Client: My target is an S24 family peptidase from Endozoicomonas, possibly a single domain of it, and I have a 68-residue minibinder.

Target: MAMTSWKDRVKVLLKKRKMTQTQLAAKLGVTKPTVSIWLGDNVSFTDKNVLKMQYEIATVLNVDPHYIISGKGAVEPTVSIGRALPHLTDGDIADWVVNRIAPDDVAWRNCPVDCSEQAFCLTVTGSSMDNHGMPCTSYPNGSLVFIDPKLSAEAGKVCLFQDQGPVLGTYEELNCQSMLVFNNPRFQSLSVLRDNYIGQAIGCFCLP

Starting binder: MSELIKKVEKLAKKYRFIDLRSGKIIPFDSKSIEEFKNNKQSIAFIKLVVNYFLSKEEQEEFEKIINQ

The predicted pose of the binder on its target:
Amino acid sequence: MAMTSWKDRVKVLLKKRKMTQTQLAAKLGVTKPTVSIWLGDNVSFTDKNVLKMQYEIATVLNVDPHYIISGKGAVEPTVSIGRALPHLTDGDIADWVVNRIAPDDVAWRNCPVDCSEQAFCLTVTGSSMDNHGMPCTSYPNGSLVFIDPKLSAEAGKVCLFQDQGPVLGTYEELNCQSMLVFNNPRFQSLSVLRDNYIGQAIGCFCLP
Amino acid sequence: MSELIKKVEKLAKKYRFIDLRSGKIIPFDSKSIEEFKNNKQSIAFIKLVVNYFLSKEEQEEFEKIINQ
Repeated sequence: MAMTSWKDRVKVLLKKRKMTQTQLAAKLGVTKPTVSIWLGDNVSFTDKNVLKMQYEIATVLNVDPHYIISGKGAVEPTVSIGRALPHLTDGDIADWVVNRIAPDDVAWRNCPVDCSEQAFCLTVTGSSMDNHGMPCTSYPNGSLVFIDPKLSAEAGKVCLFQDQGPVLGTYEELNCQSMLVFNNPRFQSLSVLRDNYIGQAIGCFCLP
Repeated sequence: MSELIKKVEKLAKKYRFIDLRSGKIIPFDSKSIEEFKNNKQSIAFIKLVVNYFLSKEEQEEFEKIINQ
């Protein structure tokens, strides 16, 4: 009879994700022998340090820490349909993404697509993503866009970058340069810094 | 059937949500209250509409209706 331990649950996740213990160690900022010791069957930890380790692993593997700790909750990443997300202004994005701090009076909007706990929404301002009849999705001024920082920037996806304020555009790699291309053809492409990435647009609530 | 439900159905049919990862448009299906309760995506879209357009009192009334 095999007992299901938190270590077994981590090993299952690594197999499912095709991730090695070396890759896990790199993401945690520790050595591979350290991870091997942590997941070893012969090692017992004090309770003081086990929770911190389990939370760090859950963060790297993007799962509910309760799944690792107790075996309850979802095995899959911590995404969900129907989360209430803050409707932020430009100046509030960093506080939310980094610290989960939103203004007391912010509106909360249910998101009808899978999103992480870091997701948020913004009102689209200006006309740069209004398609002017081009064969692409249109984001007219006043629409709500839903952004998920947990998703990476991917070529061809609409993404939000910081460039003297948040800027929404289609992310592209051109001649080894990261660019935002705008759905409105009157707007020139904008070079962006990869380090200034905020999140991928996952949904749009189109207002008339 | 309450006037509030009719108001919500009218709003949900008027507006669209686009799932940008799949490219699919998420419409409200007004033919079945039971289907909207059994579909996480549909109920999340309806709640977005209710929260965005309706007063606090109407939101509270709507929550009572859908939880019966």

Where is the site?

Consultant: It centers on the target's strand running through I202, G203, C204 and F205, with F146 and the stretch from R109 to V113 nearby. The binder meets it with its first strand, the flanking loops and its second helix. All structures and binding effects here are computational predictions, with no experimental measurements behind them.

Client: What does the mutant L48V/Y52G do?

Consultant: Predicted binding is far weaker. In the starting binder's second helix, L48 rests against target R109, F146 and F205, and Y52 against R109, L144, F205 and L207. The mutant has no reliable placement on the target. Shrinking both side chains probably removes too much nonpolar surface, and glycine may loosen the helix.

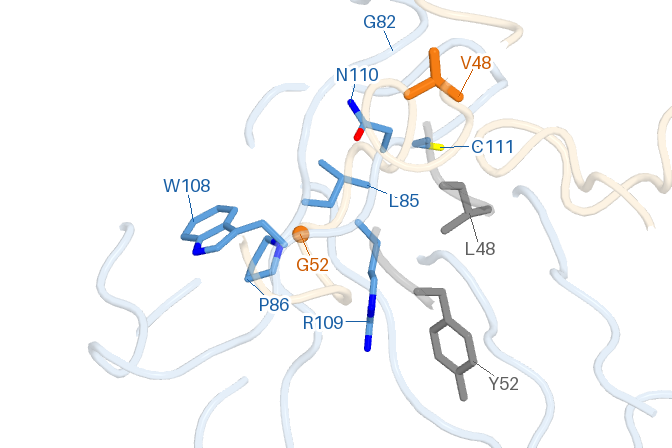
L48V/Y52G is overlaid on the earlier pose near target W108, R109 and N110, with old side chains gray, new ones orange and target residues blue. In every panel, a dashed line is a polar contact in that particular model; the description keeps to bonds found in a majority of the models.

Client: And R16E/F17Q?

Consultant: The modelled interface deteriorates sharply. Binder position 16 keeps its backbone hydrogen bond to target C206. F17, on the first strand, nestles among target P112, V113, F146, G203, C204 and F205, whereas glutamine reaches only P112 and F205. A polar amide likely fills this greasy pocket poorly, though the charge reversal at 16 may contribute.

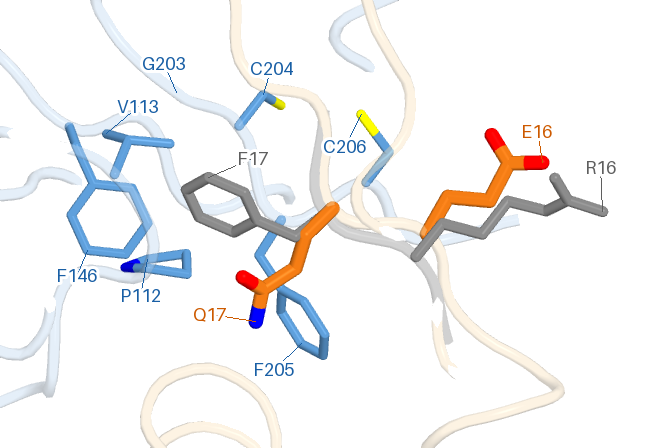
R16E/F17Q is shown with target P112, V113, F146 and F205.

Client: What about R16Q/S42M/K47R?

Consultant: It comes out ahead in the prediction and becomes the current lead. Binder Q16 retains the backbone bond to target C206, R47 lies against target N110 as lysine did, and helix position 42 stays off the target. These unchanged contacts don't explain the gain, so all three edits carry forward without individual credit.

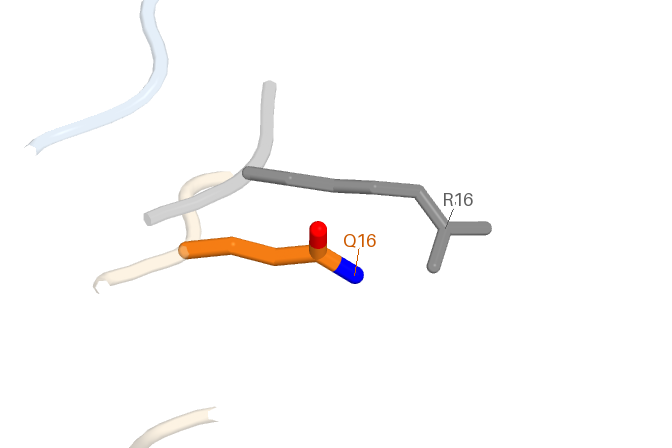
R16Q is shown with no target residue close enough to draw.

Client: How does R47F/F53Q/E63L compare?

Consultant: It is predicted to diminish binding. Binder F47 keeps target N110 and adds I81, but Q53 gives up the contact F53 makes with target F205. Position 63, in the third helix, makes no lasting contact. Losing an aromatic neighbor of F205 is a plausible cost, though it isn't isolated.

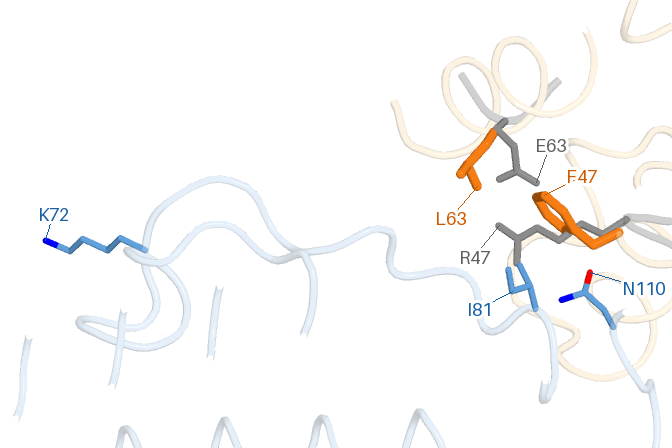
R47F and E63L appear with target K72, I81 and N110.

Client: And Y15K/I18R/Y52T?

Consultant: Predicted binding is about the same, so the current lead stays. Binder K15 loses target L207 and P208, and T52 loses R109, L144 and L207, but both still touch F205. R18 keeps the backbone bond to target C204 while dropping the C206 contact. New hydrogen bonds, including binder R21 to the target D114 backbone, may compensate. The tyrosines appear replaceable, at least in this combination.

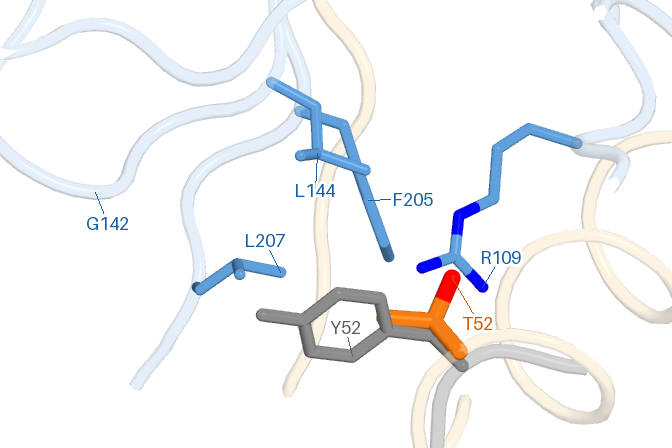
Y52T is shown with target R109, L144, F205 and L207.

Client: What happens with Q16V/Q41Y/L48Y?

Consultant: It falls far behind in the prediction, with no dependable bound arrangement. In the current lead, binder Q41 hydrogen-bonds to the target P112 backbone, and L48 sits against F146 and F205. Tyrosines could disrupt that bond and crowd the leucine's space, but that is inference, and Q16V may matter too.

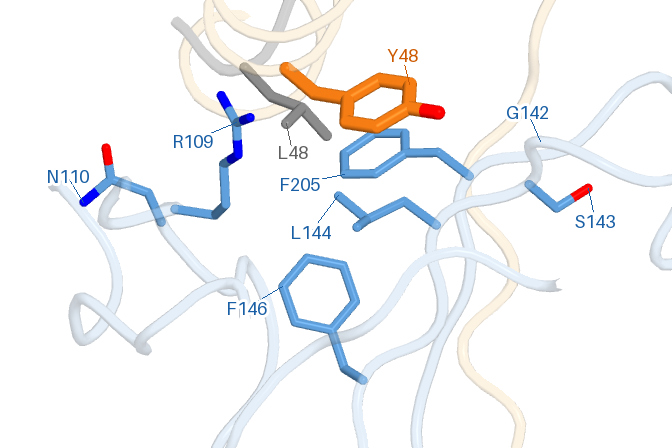
L48Y appears with target R109, L144, F146 and F205.

Client: How about L48I/E63Y?

Consultant: The modelled interface deteriorates. Binder I48 keeps target F146 and F205 but trades R109 for P112, and binder N51 loses its hydrogen bond to R109. Y63 stays off the target. Isoleucine branches closer to the backbone than leucine, so shape may matter as well as greasiness, although E63Y could share the blame.

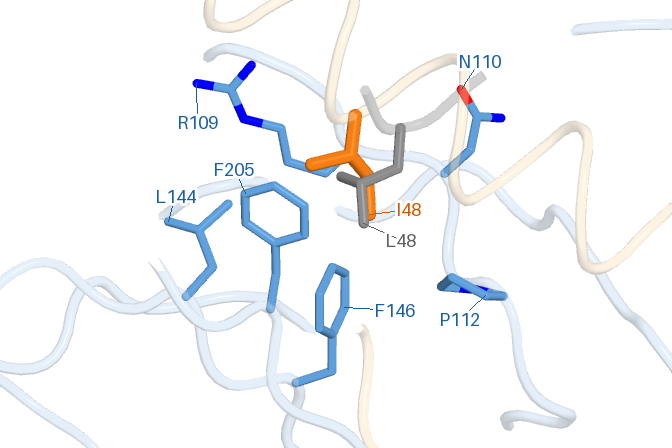
L48I is shown with target R109, P112, F146 and F205.

Client: And I18R/I26R?

Consultant: Predicted binding is weaker. Binder R18 adds hydrogen bonds to the backbone of target P135 and S138, but R26, on the second strand, loses isoleucine's light contact with P112 and V113. Binder Q41 also lets go of P112. Since I18R appeared earlier without a net loss, I26R is the likelier culprit, perhaps by unsettling the surface facing P112.

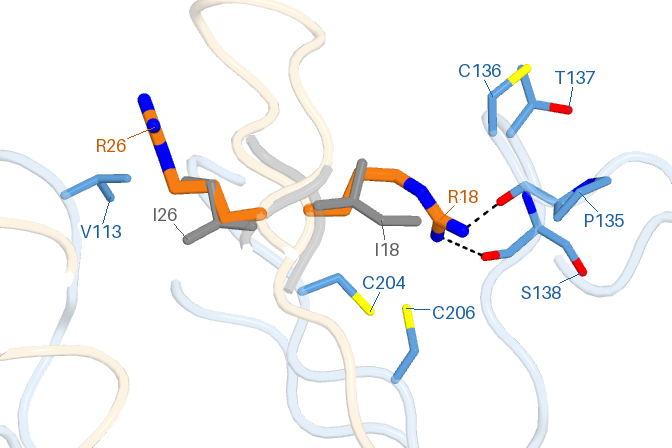
I18R/I26R appears with target V113, P135, S138 and C206.

Client: What does L20F/L48H/Y52F give?

Consultant: This mutant is predicted to diminish binding greatly. Binder F20 preserves leucine's loop contacts with target Y139 and A201 through G203, and adds C204. However, H48 loses target F146, and F52 loses F205 and L207. The more polar histidine probably suits the nonpolar patch badly, though the edits can't be separated.

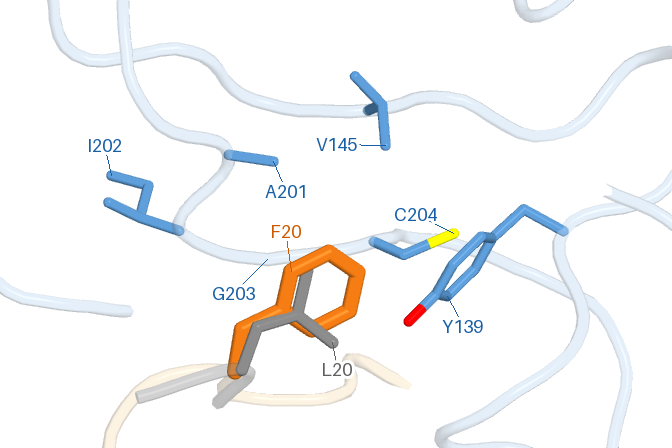
L20F is shown with target Y139, A201, I202 and C204.

Client: And P27K/F36V?

Consultant: The modelled interface improves, making this the current lead. Both binder positions lie in loops without lasting target contact, before or after. Elsewhere, binder Q16 now leans on target C206, and N51 gains a backbone hydrogen bond with R109. The effect may be indirect, through how the binder settles, and both edits carry forward.

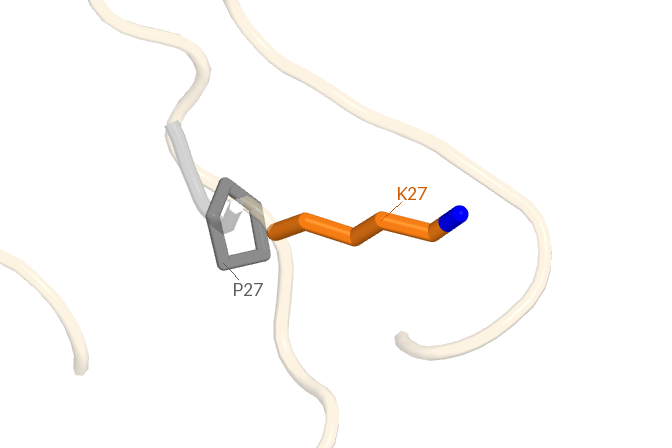
P27K is shown with no target residue near enough to include.

Client: What about R21K/K24R/K40P?

Consultant: It comes out about level in the prediction. Binder K21 keeps target I202 and exchanges L151 for a hydrogen bond to the D114 backbone. Position 24 stays clear of the target, and position 40 only grazes target I81 either way. Swapping one positive side chain for another seems to cost little here.

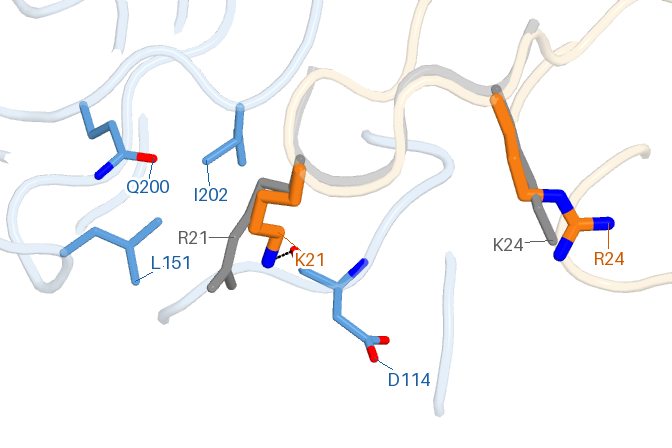
R21K/K24R appears with target D114, L151 and I202.

Client: And D19L/L48P?

Consultant: Predicted binding is much weaker. Binder L19 only brushes target V113 and I202, where aspartate sat against V113. P48 touches P112 but abandons R109, F146 and F205. Proline also lacks the backbone hydrogen a helix needs, so it probably distorts this one. A new salt bridge from binder R21 to target E154 doesn't make up the difference.

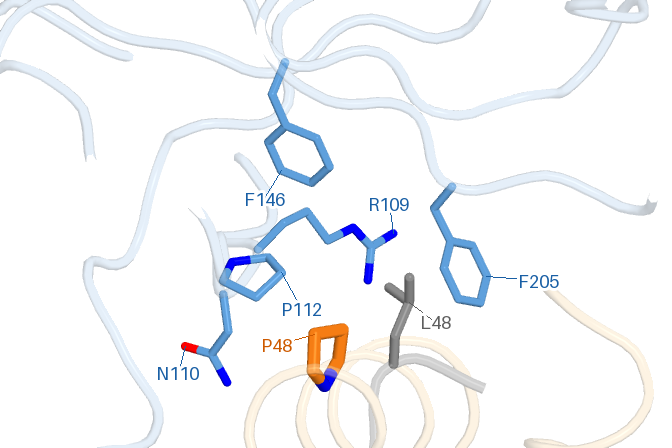
L48P is shown with target R109, P112, F146 and F205.

Client: How does F28L/S30G/K40P fare?

Consultant: The modelled interface holds about steady. Binder loop positions 28 and 30 remain off the target, and P40 skims target I81 as lysine does. Proline is probably tolerated at 40 because it sits at the helix's start, where that backbone hydrogen isn't needed.

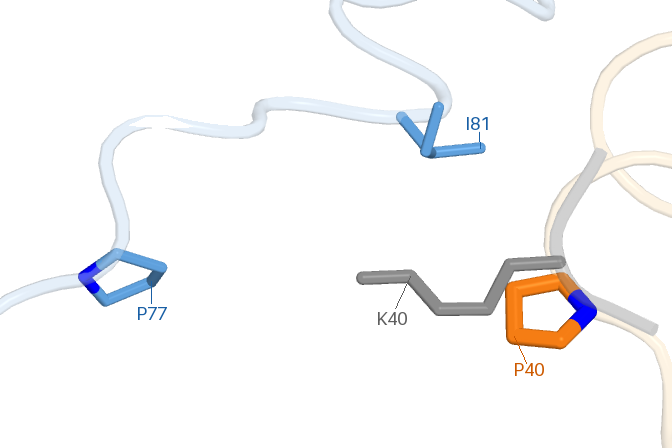
K40P appears with target P77 and I81.

Client: And R21K/K24R/N39D?

Consultant: Predicted binding is essentially unchanged. Binder K21 again trades target L151 for the D114 backbone while holding I202. Positions 24 and 39 make no lasting contact, which may be why the added negative charge matters little.

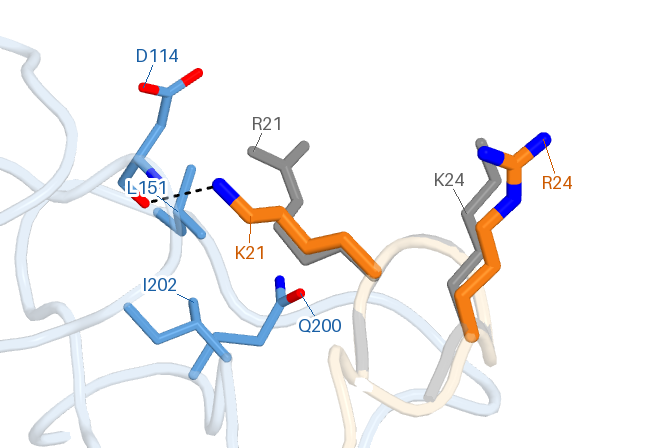
R21K/K24R is shown with target D114, L151, Q200 and I202.

Client: What about F45W/L48N?

Consultant: It comes out behind in the prediction. Binder W45 keeps phenylalanine's contacts with target P112 and F205. N48 hydrogen-bonds to the target N110 backbone and still touches F205, but loses R109 and F146. Binder Q16 also loses its backbone bond to C206. A polar bond seems a poor substitute for leucine's fit, though the bulkier tryptophan may contribute.

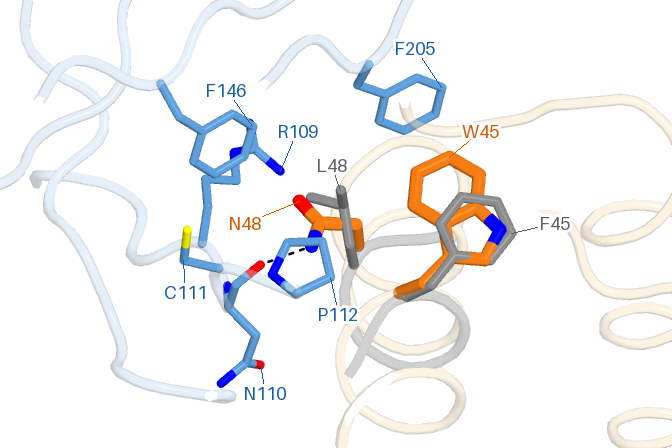
F45W/L48N appears with target N110, P112, F146 and F205.

Client: And R21K/K31R/K40P?

Consultant: It neither boosts nor diminishes predicted binding appreciably. Here binder K21 keeps both of arginine's partners, target L151 and I202. Loop position 31 stays away from the target, and P40 again grazes I81. These peripheral positions seem forgiving of such edits.

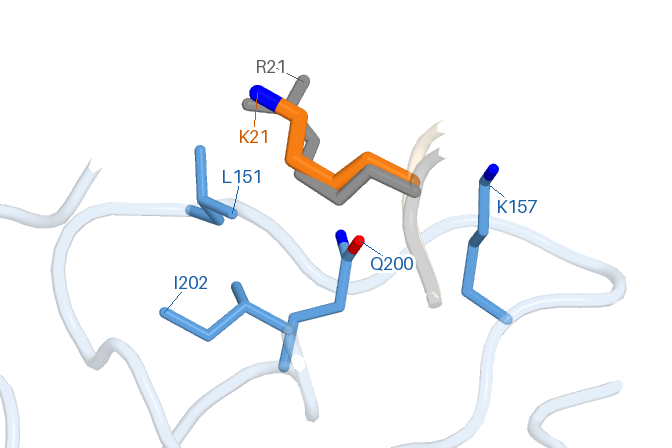
R21K is shown with target L151, K157, Q200 and I202.

Client: Which design is best overall?

Consultant: The one carrying R16Q/P27K/F36V/S42M/K47R. Its predicted binding is stronger than the starting binder's, and its interface is modelled with confidence.

Final binder: MSELIKKVEKLAKKYQFIDLRSGKIIKFDSKSIEEVKNNKQMIAFIRLVVNYFLSKEEQEEFEKIINQ

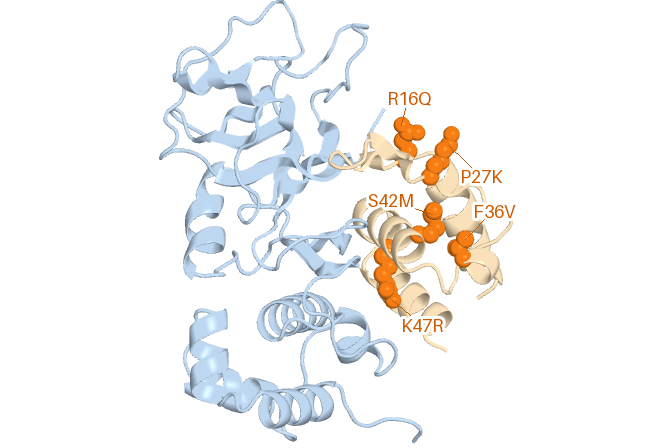
The final complex shows the target in pale blue, the binder in pale orange and side chains that differ from the start as orange spheres.

Client: What does this target want from a binder?

Consultant: The predictions favor a strand that pairs with the target's, through backbone hydrogen bonds from binder 16, 18 and 20 to target C206, C204 and I202. They favor an aromatic F17 in the pocket by target V113 and F146, and a nonpolar side chain at 20. On the binder's helix, they favor L48 against target F146 and F205, with F45 and F53 also covering F205, and Q41 holding P112 alongside a nonpolar I26.

Every mutant replacing L48 has weaker predicted binding, although each carries other edits too. The predictions argue against polar replacements at 17, 48 or 53, proline in mid-helix, and shrinking 48 and 52 together. Binder positions 21, 24 and 40 accept the edits tried. The predicted gains come from leaving the nonpolar core intact while changing residues around it.